A nanobody against the SseB N-terminal domain protein of Gemmataceae

Target sequence: MSDEIQPFVVYRIDGAQMECALWQFKDGQKALAFFLSGDAATSFKESANLGPEWKIFCPAREALLQMLKGCHEAGIGYAVLDPDLERAKRIFNIQDILSAVAE

Starting nanobody sequence: QVQLVESVGGLVQPGDSLRLSCAASGPTYGIFLMAWFRQVPGKEREFVSHIAFDGSTYYADSVEGRFTISRDSAKRTVYLQMNTLAPEDTAAYYCAAGTKWSFRLDELKAYDSWGQGTLVTVSS

The target is an SseB protein N-terminal domain-containing protein from Gemmataceae, and the binder is a VHH of 124 residues, numbered sequentially rather than by an antibody scheme. Every structure and binding outcome here is a prediction, and nothing has been measured.

The site combines strands carrying target Y11, I13, M18, C20, K55 and F57, a loop at G15 and A16, and a helical face running from E62 to A74. From the binder's CDR1, F32 lies against target F57, A63 and M67. CDR2 covers the strands and loop. CDR3 sets W101 against target C20 and M67, while its F103 and L105 make main-chain hydrogen bonds to target M18 and A16. Each mutant is built on the best design so far, the template, and edits always refer to the binder.

The first mutant is G30Q/Y58F. G30 has no stable partner, and Y58 rests on target G15 and A16. Predicted affinity is essentially unchanged, so the starting design remains the template. Q30 just grazes target E62, and F58 keeps both loop contacts, which suggests that the tyrosine hydroxyl contributes little.

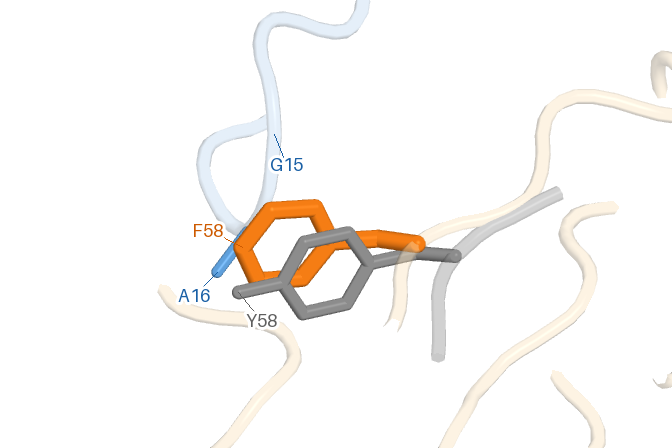
Y58F beside target G15 and A16, with the old side chain in gray, the new one in orange and target residues in blue. Only one of the repeated predictions is pictured each time, with dashes for its possible hydrogen bonds; the discussion ignores those that don't recur across predictions.

F32L/S102L/D106M changes the ring that meets target F57, A63 and M67, a serine that brushes target M18, and an aspartate lying against target A16. The predicted effect is negative. The mutant cannot be placed reliably, so there are no new contacts to read. Leucine may cover the patch between strand and helix less well than phenylalanine, but either other edit could be responsible.

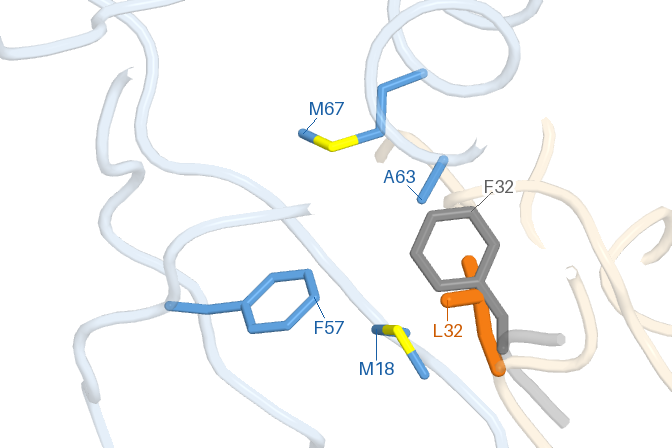
F32L with target M18, F57, A63 and M67.

In F53W/W101Y, one aromatic grows and another shrinks. F53 sits against target Y11 and F57, and W101 against target C20 and M67. Predicted affinity decreases, and the binding mode becomes uncertain. Ring size and shape probably matter at one or both positions, since keeping them aromatic is not enough.

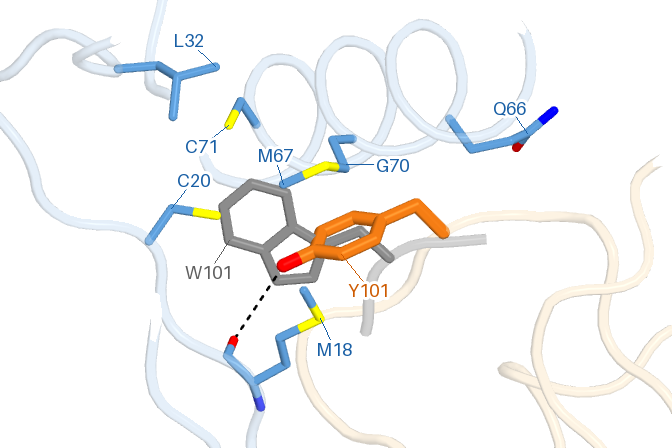
W101Y among target M18, C20, Q66, M67 and C71.

F53L/T99S/D106K takes the ring away from target Y11 and F57, trims a threonine that skims target Q66, and reverses the charge beside target A16. The effect on predicted binding is negative. No dependable arrangement emerges, and lost aromatic packing is only one candidate explanation.

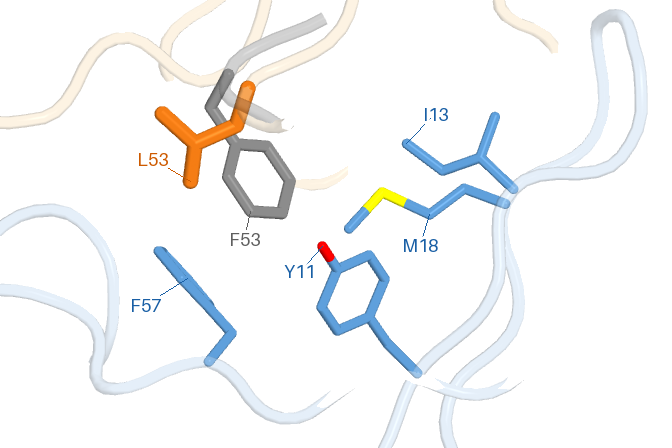
F53L overlaid on the template's pose, with target Y11, I13, M18 and F57.

Y29F/F53L/D106A puts the same leucine in different company. Y29 has no consistent contact, while F53 meets target Y11 and F57, and D106 meets target A16. Predicted affinity again falls, with the complex poorly defined. This mutant and the previous one both carry F53L and both lose D106, so those two suspects cannot be separated.

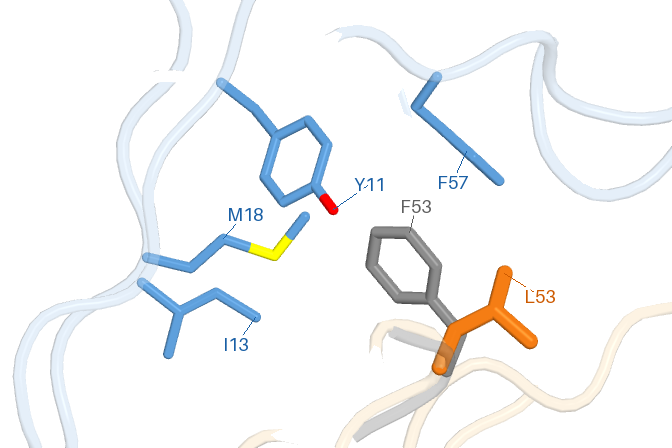
F53L near target Y11, I13, M18 and F57, superimposed on the template's pose.

Y29F/W101S/S102L combines that uncommitted tyrosine with the tryptophan on target C20 and M67 and the serine at the edge of target M18. The predicted effect is negative, and the nanobody finds no clear seat. Serine cannot replace the broad nonpolar surface of an indole, which is a plausible cause, though leucine at 102 may also crowd the loop.

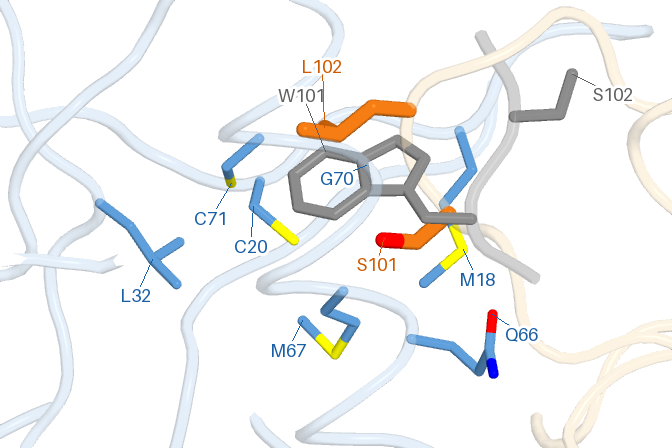
W101S and S102L with target M18, C20, M67, G70 and C71.

D54W/L105T alters two hydrogen-bonding residues. D54 bonds to target Y11 and forms a salt bridge with target K55. L105 bonds through its backbone to target A16 and leans on A16 and M18. Predicted affinity goes down, leaving no trustworthy geometry. Tryptophan cannot make the salt bridge and threonine offers less nonpolar surface, so either could contribute.

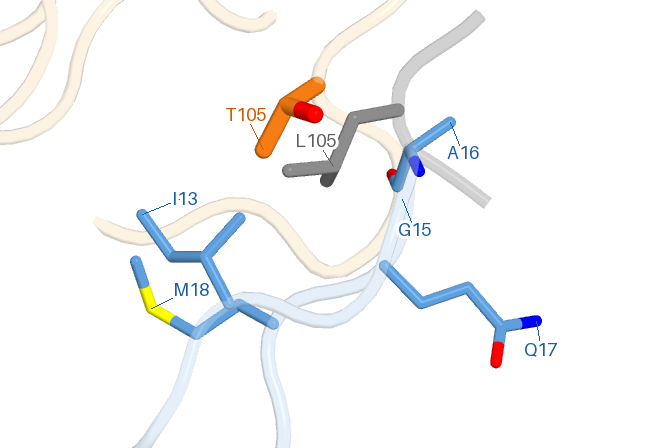
L105T beside target I13, G15, A16, Q17 and M18.

S56T/S102A replaces two serines, the first against target I13 and the second in marginal contact with target M18. Predicted affinity increases, and both edits enter the template. T56 still meets I13 and A102 still only brushes M18, so the contacts do not explain the gain. An extra methyl near isoleucine and one less hydroxyl near methionine may both suit these nonpolar neighbours, but neither edit can be credited alone.

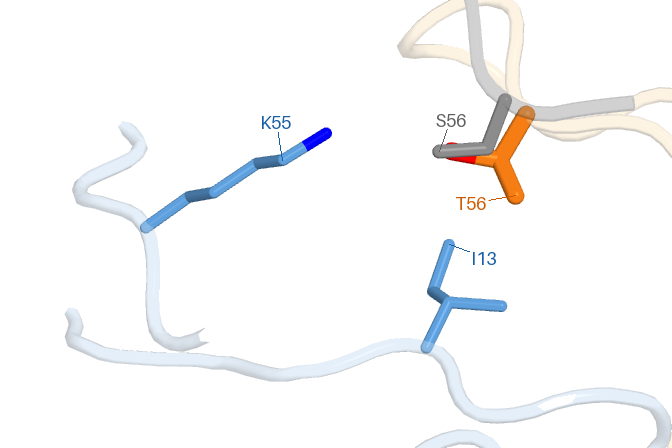
S56T with target I13 and K55.

Y29S/K100R addresses the helix. In the updated template, Y29 lies against target E62, and K100 both touches target E73 and forms a salt bridge with it. The predicted effect is negative, so the template stands. S29 makes no lasting contact, and R100 lies against target Q66 instead of pairing with E73. Losing both helix contacts seems the likely cost in this setting.

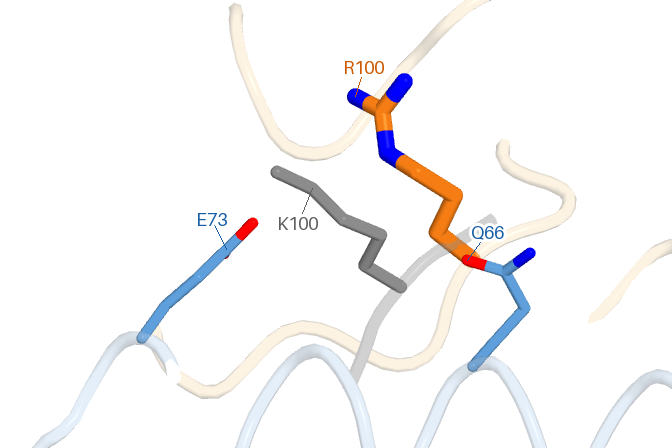
K100R with target Q66 and E73.

Y29S/L33Q/K100R repeats those edits to the partners of target E62 and E73, and adds one at L33, which only just reaches target M18. Predicted affinity increases greatly, and all three edits are carried forward. S29 grazes E62, and R100 makes the salt bridge to E73 while lying along target K69, despite their like charges. Binder H50 gains a hydrogen bond to the backbone of target G15, and binder W101 gains one to the backbone of M18. Binder L105 stops packing against target A16 but keeps its hydrogen bond there.

Only L33Q distinguishes this mutant from the previous one, so it accounts for the difference in this background. Yet Q33 itself hardly contacts M18. My reading is that it acts indirectly, perhaps by letting the neighbouring loops settle differently on the target.

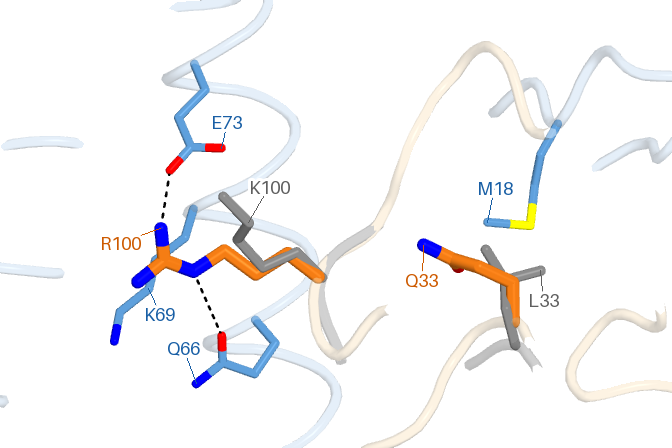
K100R and L33Q with target M18, Q66, K69 and E73.

S29M/F53Y/R100N edits the serine near target E62, the ring that now meets target Y11, M18 and F57, and the arginine on target K69 and E73. The predicted effect is strongly negative, and the mutant's position is unresolved. Asparagine gives up the charge that pairs with E73, and a hydroxyl on ring 53 may be hard to accommodate among its largely nonpolar partners.

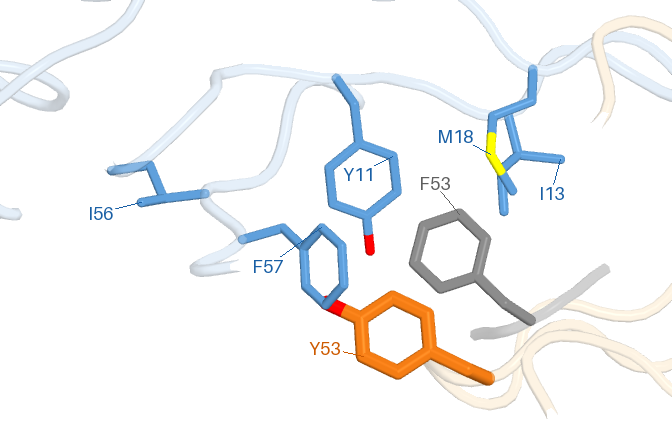
F53Y among target Y11, I13, M18 and F57.

Y58A/L105V shortens two side chains. Y58 covers target G15 and A16, while L105 touches target M18 and bonds to the A16 backbone. Predicted affinity decreases. A58 reaches only G15, whereas V105 keeps the hydrogen bond and contacts both A16 and M18. Elsewhere, binder F103 loses target C20, and binder R100 adds packing against target E73 and moves clear of the charge on target K69. Since valine preserves the contacts at 105 and phenylalanine was tolerated at 58, I suspect the missing ring, though the edits are not separated.

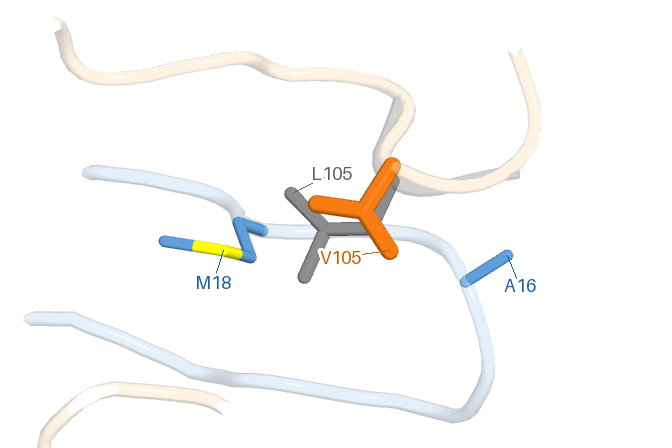
L105V with target A16 and M18.

F53L/Y58D/D106Y replaces the ring on target Y11, M18 and F57, the ring on target G15 and A16, and the aspartate next to A16. Predicted affinity drops sharply, and no convincing complex results. Removing two aromatic surfaces from CDR2 could explain this, as could added bulk at 106.

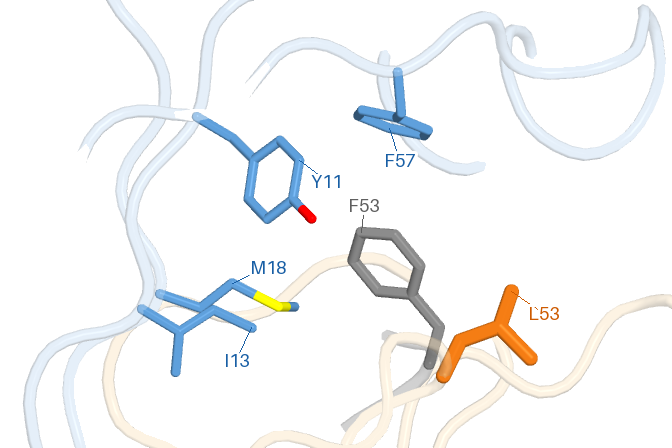
F53L placed on the template's pose, beside target Y11, I13, M18 and F57.

In D54E/T56V/F103Y, each residue is swapped for a close relative. D54 hydrogen-bonds to target Y11, and T56 touches target I13. F103 bonds to the backbone of target M18, with its ring among target C20, C71, A74 and I76. The predicted effect is large and negative, with no reliable placement. The nonpolar pocket around 103 may reject a hydroxyl, although a longer acid at 54 could also upset the bond to Y11.

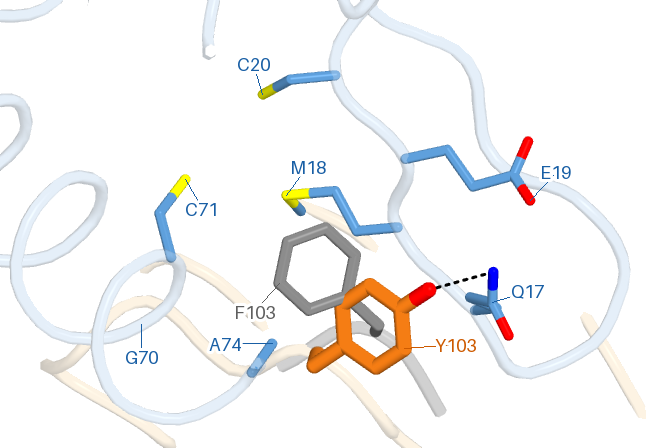
F103Y with target M18, C20, G70, C71 and A74.

A102L/F103Y changes adjacent residues: the alanine that skims target M18, and the phenylalanine that bonds to M18 and fills that pocket. Predicted affinity decreases steeply. L102 now contacts target E19, C20 and C71, while Y103 hydrogen-bonds to target E73, having lost both the pocket and the backbone bond. Binder F53 also loses M18 and binder R100 leaves target K69, although binder L105 regains packing on target A16. Leucine may displace the ring, or tyrosine may turn away toward a polar partner. Either way, the new contacts appear to be a poor trade.

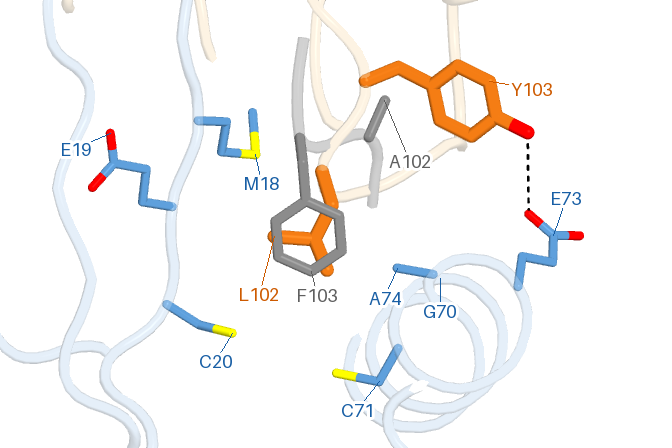
F103Y and A102L with target M18, E19, C20, C71, E73 and A74.

D54W/R100Q/R104Y removes three charges. D54 bonds to target Y11, R100 pairs with target E73 alongside K69, and R104 rests against target Q17. The predicted effect is strongly negative. The geometry is too uncertain to interpret, but bulk beside Y11 and loss of the salt bridge are both reasonable suspects.

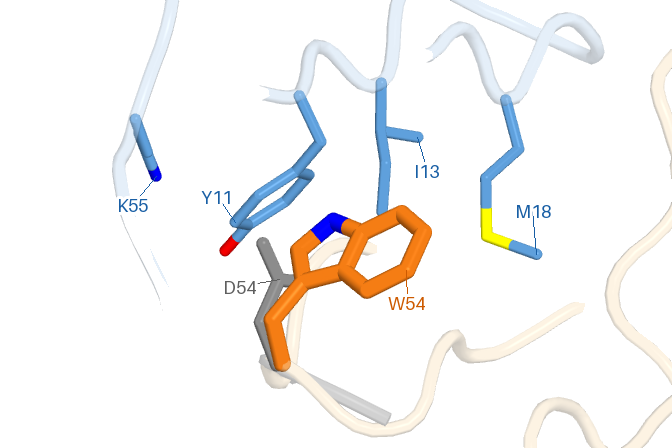
D54W overlaid on the template's pose, with target Y11, I13, M18 and K55.

W101Q/D106N introduces two amides. W101 spans target Y11, M18, F57 and M67 and bonds to the M18 backbone, while D106 touches target A16. There is a large decrease in predicted affinity, and no well-defined binding mode. Glutamine can donate a hydrogen bond but cannot match the indole's surface, making it the likelier cause, though D106N is not cleared.

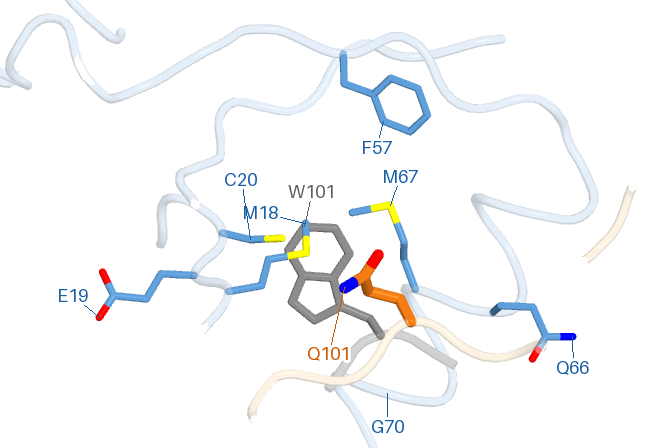
W101Q among target M18, C20, F57, Q66 and M67.

F53I/R100M/L105G reaches across the site. F53 meets target Y11, M18 and F57, R100 meets target K69 and E73, and L105 meets target M18 and the A16 backbone. Predicted affinity falls a long way, and the nanobody's placement is unclear. An aromatic face, a charge and a leucine side chain go together, and glycine may also loosen CDR3, so the loss cannot be assigned to one edit.

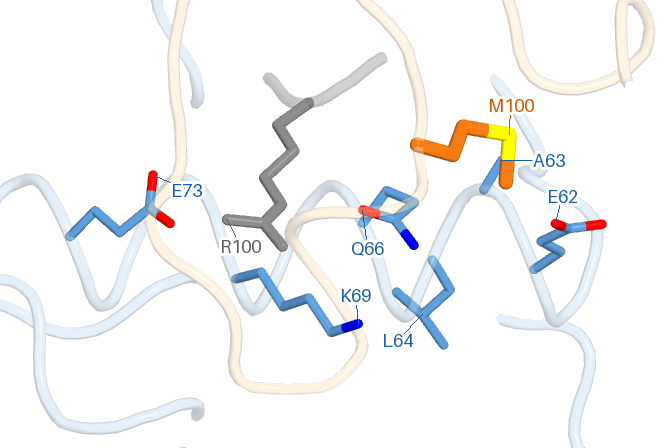
R100M superimposed on the template's pose, with target E62, Q66, K69 and E73.

The best design overall is Y29S/L33Q/S56T/K100R/S102A. Its predicted binding is far better than that of the starting nanobody, though the modelled interface is only moderately certain.

Final sequence: QVQLVESVGGLVQPGDSLRLSCAASGPTSGIFQMAWFRQVPGKEREFVSHIAFDGTTYYADSVEGRFTISRDSAKRTVYLQMNTLAPEDTAAYYCAAGTRWAFRLDELKAYDSWGQGTLVTVSS

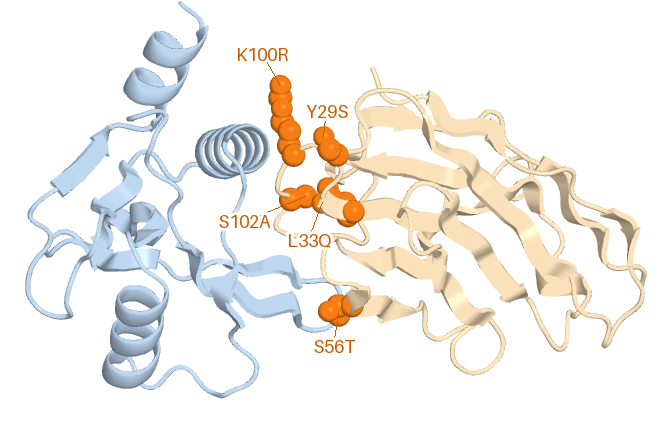
The whole final complex, with the target in pale blue, the binder in pale orange and side chains that differ from the start as orange spheres.

For this target, the predictions favor an aromatic core supported by hydrogen bonds to the target's backbone. Binder F32 lies on the helix at target A63, Q66 and M67, binder F53 and W101 share target Y11, M18 and F57, and binder F103 fills the pocket of target C20, C71, A74 and I76. Binder H50, W101, F103 and L105 hold the target's main chain at G15, A16 and M18.

Around that core, the favored binder has aspartate at 54 for target Y11, threonine at 56 for target I13, a ring at 58 over the target's loop, and a positive side chain at 100 that reaches target E73. Position 102 stays small. Glutamine at 33, alongside S29 and R100, is the edit with the clearest individual support, despite making almost no contact.

The predictions disfavor mutants that replace the core aromatics, even with other aromatics, as well as those that put leucine at 102, remove the charge at 100, shorten L105 or replace D54 or D106. Those edits always came with others, so each is a caution rather than an established single-residue effect.